Side-chain preferences of a nanobody designed against a DUF4325 domain-containing protein

The target was a DUF4325 domain-containing protein from Priestia, or possibly one domain of it: MDVTQVKEMIIKEQISVISGSTIEKFGCSKIHITEEAIKNTGLKAVVIDCAFFNSGYSIIKSIIETQERDTLIFNNLFQLNTKKAVETFINFIEKCKFKIVFLNPKERTIHTAIEEFLNKFPSTDFSLSH

The starting binder was this nanobody (VHH): QVQLVESGGGLVRTGGSLRLSCAASGSISGIGVWKWYRQAPGLQREWIATIVEFVDPSYASSVEGRFTGSRENEETVYLYLNNLEPEDTAVYYCEVRILGLLPTYWGQGTQVTVSS

Modelled complex:
């Protein structure tokens, strides 16, 4: 995967999607590619585990305390699996001012509403061959 | 640029109630993190309440159960002060920050005086 293409998309777009298969035994290749892509860009990013949206309020409270960050990277989108979590997530994204990167694992089924929501945004697919 | 105006302060007897308002000039485009503070003469400013969309309001232990914060819309929040005591006498301030942006905006404050 060309890190330059990922970098240019993240810099250009307010919200972007990075899709790809996880390297089975090592995982997290999307996070690594994203971290390399934004290295030396000046973006102040934090990785957010979407599991926190199932509690409804803890992730937003954590984000409130993130005063020096300008970029949110959402991981584990499959954790958004209840109606409340999906609605809270979408409403939050639509109102927030952060630069957003979604990490979309092609191997995991995500809620249909989240899938449809992500289709609105620019995406790049970096499926790594085994 | 956002300016905040607090209002609703005044003189009230012990056990009385007031509603404070904090209104922003112009639209807040985004998620506002609203906080209420108070400052009694000679004391440090004290956080009282935080009001944010998507999250239940939180309160300082000194006012929990007596004060209630609410959000009316993107530009206005309230603080309901109930069962007021002389120790609640202070200038009450609101603050707002748009989540994901750096600037913080403050109001000039509204005086609350609780008499015996």
């Amino acid at each position: 995967m060309d890190v330059t293409q990922v970098k240019e998309m993240i810099i250009k777009e307010q919200i972007s999607v990075i899709s790809g298969s996880t390297i089975e035994k090592f995982g997290c290749s999307k996070i690594h590619i994203t971290e390399e892509a934004i290295k030396n860009t000046g973006l102040k990013a934090v990785v957010i585990d979407c599991a926190f949206f199932n509690s409804g309020y803890s992730i937003i409270k954590s984000i409130i305390e993130t005063q020096e960050r300008d970029t949110l990277i959402f991981n584990n989108l499959f954790q958004l699996n209840t109606k409340k979590a999906v609605e809270t997530f979408i409403n939050f994204i639509e109102k927030c001012k952060f630069k957003i990167v979604f990490l979309n694992p092609k191997e995991r089924t995500i809620h249909t509403a989240i899938e449809e929501f992500l289709n609105k945004f620019p995406s790049t697919d970096f499926s790594l061959s085994h | 640029q956002v300016q905040l105006v607090e209002s609703g302060g005044g003189l009230v007897r012990t056990g009385g109630s007031l509603r404070l308002s904090c209104a922003a000039s112009g639209s807040i485009s985004g998620i506002g993190v609203w906080k209420w503070y108070r400052q009694a003469p000679g004391l440090q400013r004290e956080w009282i309440a935080t009001i944010v969309e998507f999250v239940d309001p939180s309160y300082a232990s000194s006012v929990e159960g007596r004060f209630t914060g609410s959000r009316e819309n993107e530009e206005t929040v309230y603080l309901y002060l109930n069962n007021l005591e002389p120790e609640d006498t202070a200038v009450y301030y609101c603050e707002v920050r748009i989540l994901g942006l750096l600037p913080t905006y403050w109001g000039q404050g509204t005086q609350v005086t609780v008499s015996s």

The site combined helical target residues, among them Y57, K61, I64, F92 and K95, with the loop stretches T66 to D70 and C96 to F98 and the strand residue K44. Numbering is sequential along each chain and follows no antibody scheme. All structures and outcomes here are model predictions, and none was measured. Each candidate was made from, and compared with, the best design so far, called the reference.

1. G100V in CDR3 was predicted to weaken binding. Neither this candidate nor the starting nanobody could be placed reliably on the target, so no contacts explained the difference. The start remained the reference.

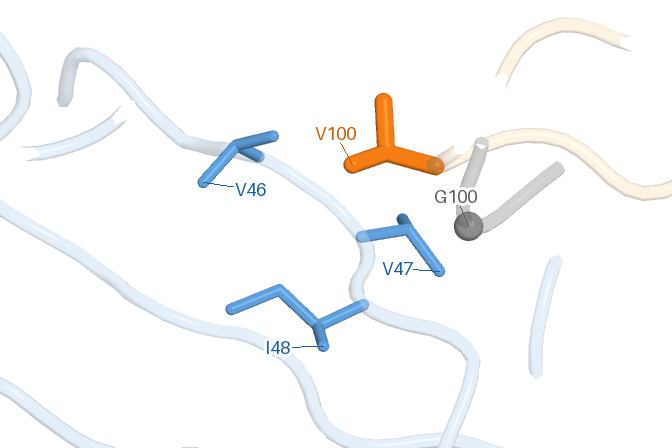
G100V near target V46, V47 and I48, with the old binder overlaid on the new pose, the old residue gray, the new one orange and the target blue. Throughout, dashed lines are the polar contacts of just the one model drawn; the description keeps to bonds found in a majority of the models.

2. D56E in CDR2 was predicted to be neutral. The substitution kept the negative charge and lengthened the side chain by a methylene, but the glutamate found no lasting partner on the target. It was not carried forward.

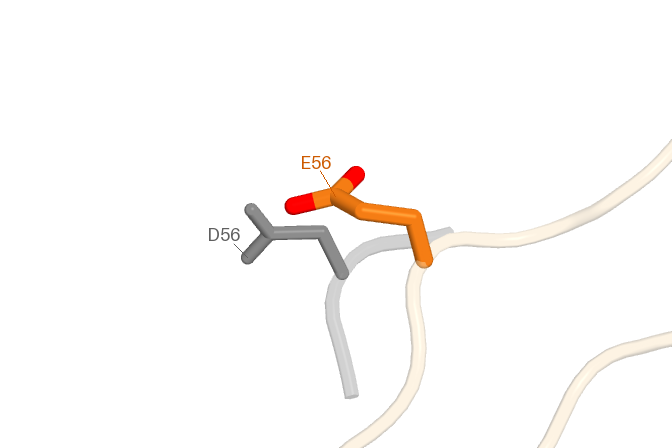
D56E, with no target residue near enough to be drawn.

3. S29Y and I31V, both in CDR1, were predicted to strengthen binding greatly. The previously uncertain placement became well defined, with binder V31 resting against target K95 and C96 and binder Y29 just grazing target K97. The shorter valine may have let the loop settle against this surface, but the two substitutions were never separated. Both entered the new reference.

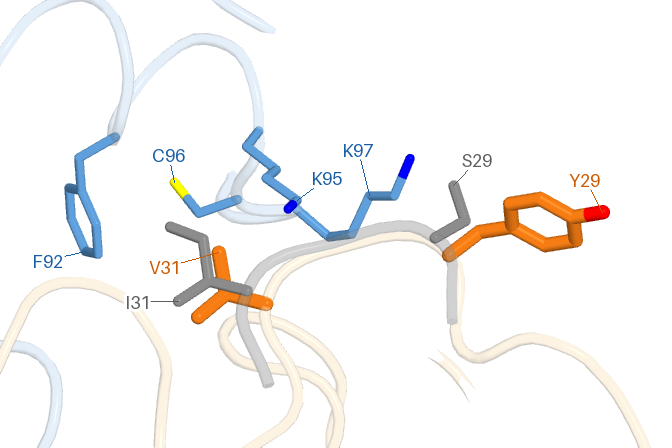
S29Y and I31V beside target F92, K95, C96 and K97.

4. L99I in CDR3 was expected to reduce affinity sharply. The leucine had nestled among target I64, F92 and F98, with its backbone hydrogen-bonded to that of target K97. With isoleucine, no reliable binding mode remained. Since the two are similarly hydrophobic, shape probably mattered: isoleucine branches closer to the backbone and may have fitted the patch poorly.

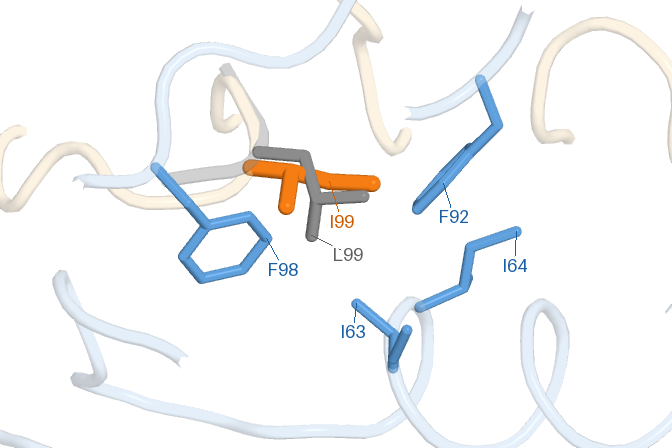
L99I overlaid on the reference pose, with target I63, I64, F92 and F98.

5. V52W in CDR2 with L102F in CDR3 was predicted to be strongly deleterious. Binder V52 had touched target I64, and binder L102 had lain along target K44, E68 and R69. The candidate had no dependable placement. Either aromatic ring could have been too bulky for the space available.

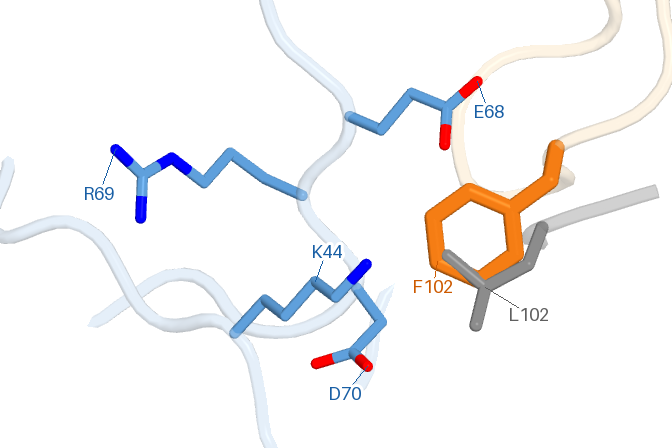
L102F with target K44, E68, R69 and D70.

6. E53L in CDR2 plus L101I in CDR3 made the nanobody much less likely to bind, by the model. Binder E53 had formed a salt bridge with target K95, while binder L101 had leaned on target K97. Leucine cannot supply that charge pairing, a plausible reason why the complex became uncertain, although L101I may also have contributed.

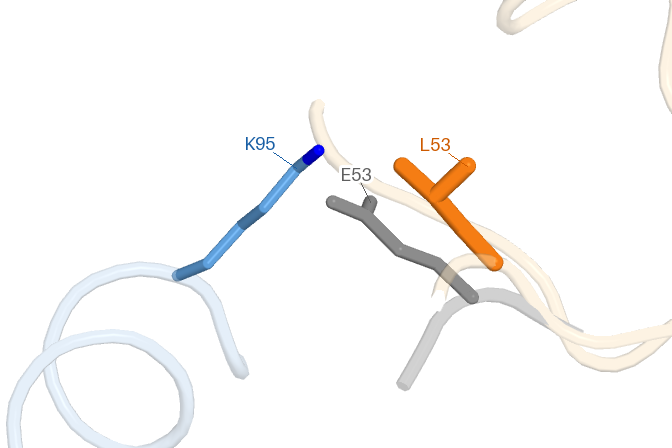
E53L superimposed on the reference pose beside target K95.

7. V52A in CDR2 was expected to enhance affinity. Alanine still reached target I64, as valine had, and binder V33 now touched that isoleucine too. Trimming the side chain may have let neighbouring residues close in, a reading consistent with the earlier tryptophan candidate. V52A joined S29Y and I31V in the reference.

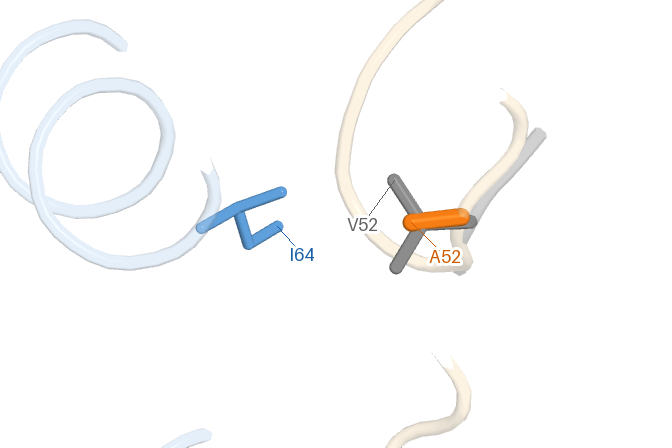
V52A next to target I64.

8. E53Q with L102I was predicted to weaken binding severely. In the reference, binder E53 had paired with target K95, and binder L102 had spanned target K44, E68, R69 and D70. The candidate lacked a convincing pose. Although both substitutions looked conservative, one removed a charge and the other moved a branch point, and either could have been responsible.

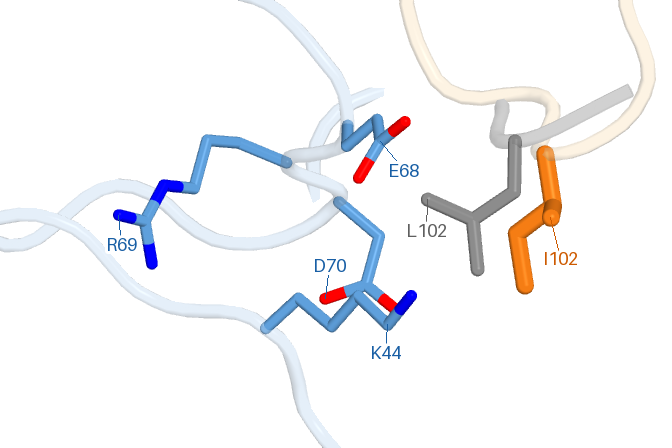
L102I overlaid on the reference pose, with target K44, E68, R69 and D70.

9. G30Y in CDR1 and L99E in CDR3 were together predicted to be highly deleterious. Binder G30 had only brushed target K95 and K97, whereas binder L99 had sat against target I63, I64, F92 and F98. No trustworthy placement survived. Burying a carboxylate in that nonpolar patch was probably costly, though the tyrosine's share was unknown.

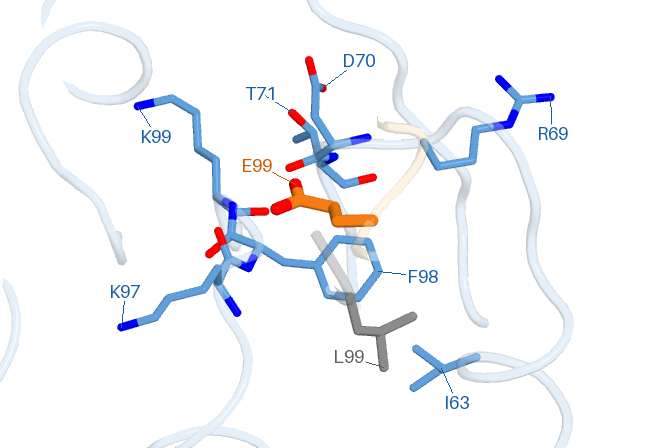
L99E placed on the reference pose, near target residues including I63, R69, D70, K97 and F98.

10. The CDR1 pair G30Q and V31L was expected to reduce affinity greatly. Binder V31 had fitted against target K95 and C96, with binder G30 at the fringe of the contact, and the candidate could no longer be positioned with confidence. Leucine may have overfilled the valine's space, or the loop may have needed glycine's backbone freedom.

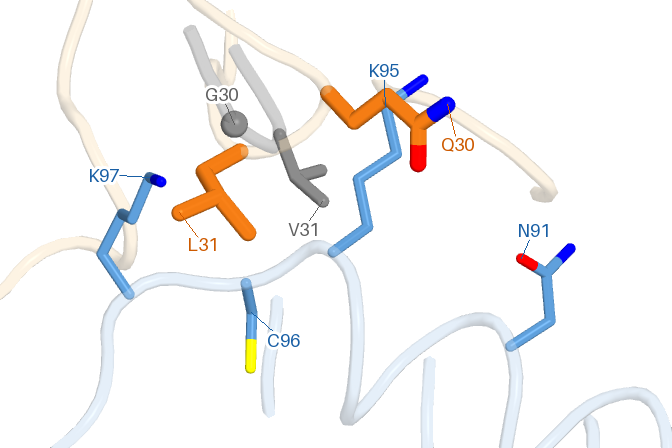
G30Q and V31L overlaid on the reference pose, with target N91, K95, C96 and K97.

11. With G30K and L102V, the model judged the nanobody far less likely to bind. Binder G30 had skimmed target K95 and K97, and binder L102 had covered target K44 and E68 to D70. The new complex was poorly defined. A lysine near target lysines might have been repelled, and valine has less reach than leucine, but neither effect was isolated.

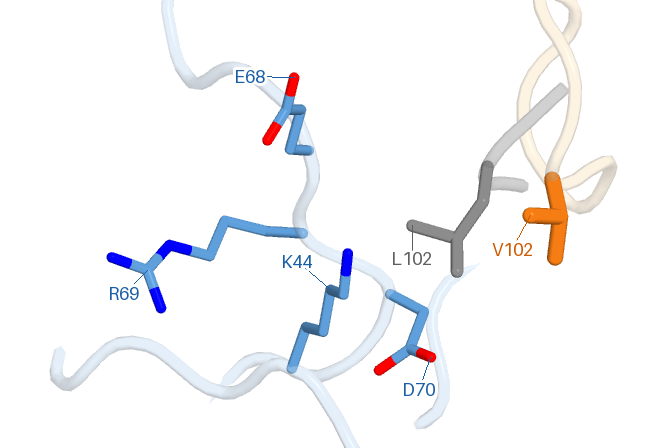
L102V superimposed on the reference pose beside target K44, E68, R69 and D70.

12. V33Y in CDR1 was predicted to weaken binding by a wide margin. The valine had contacted target I64, and tyrosine left the nanobody without a settled position. Binder A52 and L99 also gathered around that isoleucine, so there was probably too little room for a phenol ring.

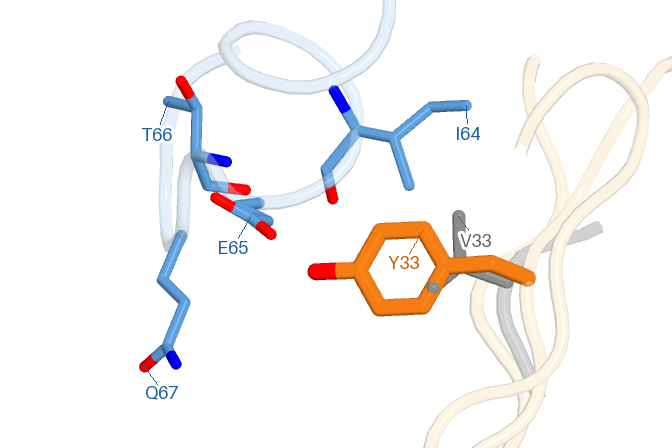
V33Y placed on the reference pose, with target I64, E65, T66 and Q67.

13. G32K and W34F in CDR1 were predicted to be beneficial. Neither position made a persistent target contact before or after. Elsewhere, binder Y29 gained contact with target K95 and a backbone hydrogen bond to target K97, and binder R97 gained a hydrogen bond to the backbone of target I64. The benefit therefore seemed indirect, perhaps through loop shape, and could not be assigned to either substitution. Both were carried into the reference.

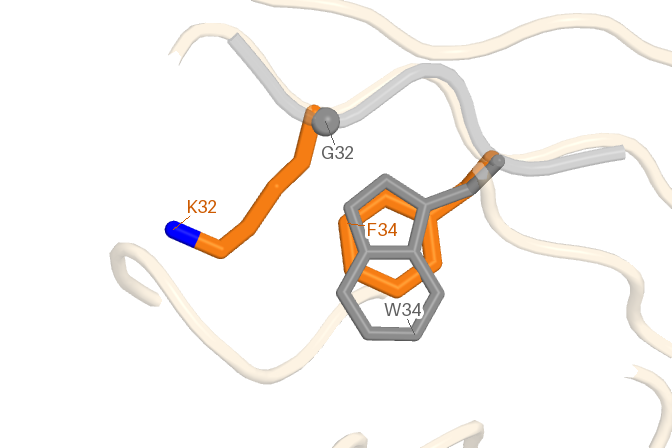
G32K and W34F, with no target residue close enough to be shown.

14. V55S with D56I in CDR2 was expected to reduce affinity steeply. Binder V55 had lain against target Y57, K61 and I64, and binder D56 had made a backbone hydrogen bond to target Y57. The candidate had no reliable pose. Small, polar serine would cover that helical surface poorly, and isoleucine might have disturbed the adjacent hydrogen bond.

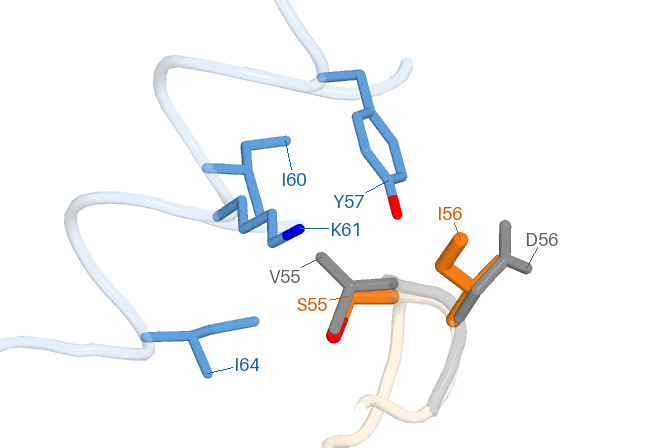
V55S and D56I overlaid on the reference pose, with target Y57, I60, K61 and I64.

15. L99P in CDR3 was predicted to be strongly deleterious. Proline still touched target I64 and F98 but lost leucine's contact with target F92 and the backbone hydrogen bond with target K97, plausibly because it is compact and has no amide hydrogen. Binder V31 traded its contact with target C96 for a backbone hydrogen bond with K95, and binder F54 picked up target I60 and K95. Meanwhile, binder A52 lost target I64 and binder V55 lost target Y57. The new contacts apparently did not compensate.

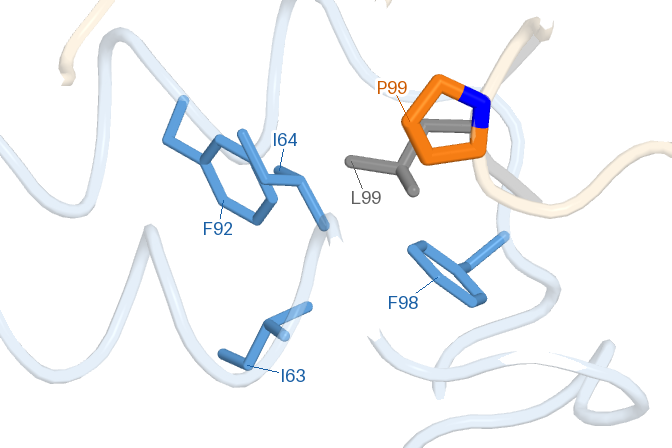
L99P among target I63, I64, F92 and F98.

16. F54M in CDR2 with G100Y in CDR3 made binding much less likely, by the model. Binder F54 had rested on target N91 and F92, and binder G100 had lightly touched target R69, D70, K97 and F98. The nanobody now sat differently: its M54 met target D70, K97 and F98, while its Y100 met target I15, I93, E94, F117 and F121, with a backbone hydrogen bond to E94. The shift suggested that the earlier arrangement could not accommodate one or both substitutions.

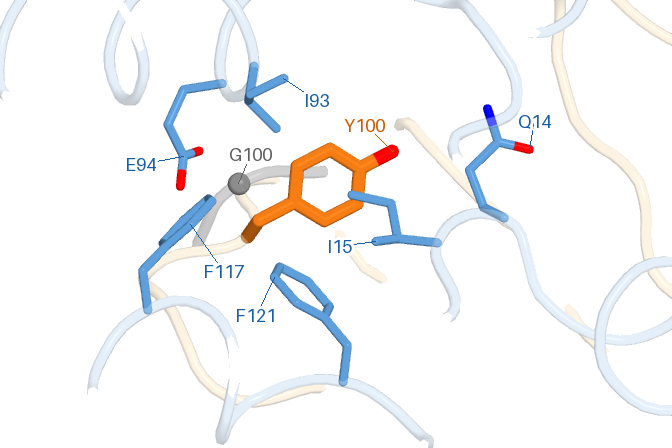
G100Y with the old binder overlaid on the new pose, near target Q14, I15, I93, E94, F117 and F121.

The best design overall was candidate 13, which carried S29Y, I31V, G32K, W34F and V52A. It had a confidently modelled interface and was predicted to bind far better than the start.

Its sequence was: QVQLVESGGGLVRTGGSLRLSCAASGSIYGVKVFKWYRQAPGLQREWIATIAEFVDPSYASSVEGRFTGSRENEETVYLYLNNLEPEDTAVYYCEVRILGLLPTYWGQGTQVTVSS

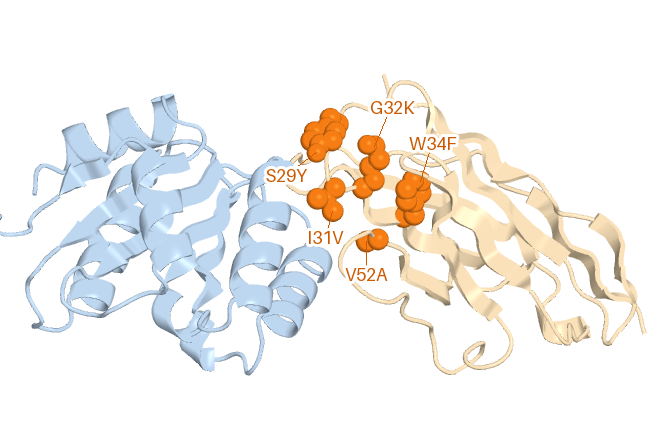
The whole final complex, with the target pale blue, the binder pale orange and the side chains that differ from the start as orange spheres.

The predictions favored a binder that covered the nonpolar patch of target I64, F92 and F98 with closely fitting side chains. The clearest preference was for leucine at binder position 99, which reached across this patch while its backbone paired with target K97. Around target I64, compact binder residues were preferred: alanine at 52 and valine at 33 and, less certainly, at 55.

Target K95 was another focus, contacted by binder Y29 and V31 and salt-bridged to binder E53 and the framework residue E74, which was never varied. The best design also kept binder F54 against target N91 and F92, L101 against target K97, and L102 along target K44 and E68 to D70. Support for these three, and for binder G30 and E53, came only from paired substitutions. Binder K32 and F34 were favored as a pair despite lying outside the contact surface.

The predictions argued most directly against isoleucine or proline at binder position 99 and tyrosine at 33. More tentatively, they disfavored adding bulk at 30, 31, 52 or 100, removing the negative charge at 53, making 55 polar, or replacing the leucine at 102, even with another hydrophobic residue.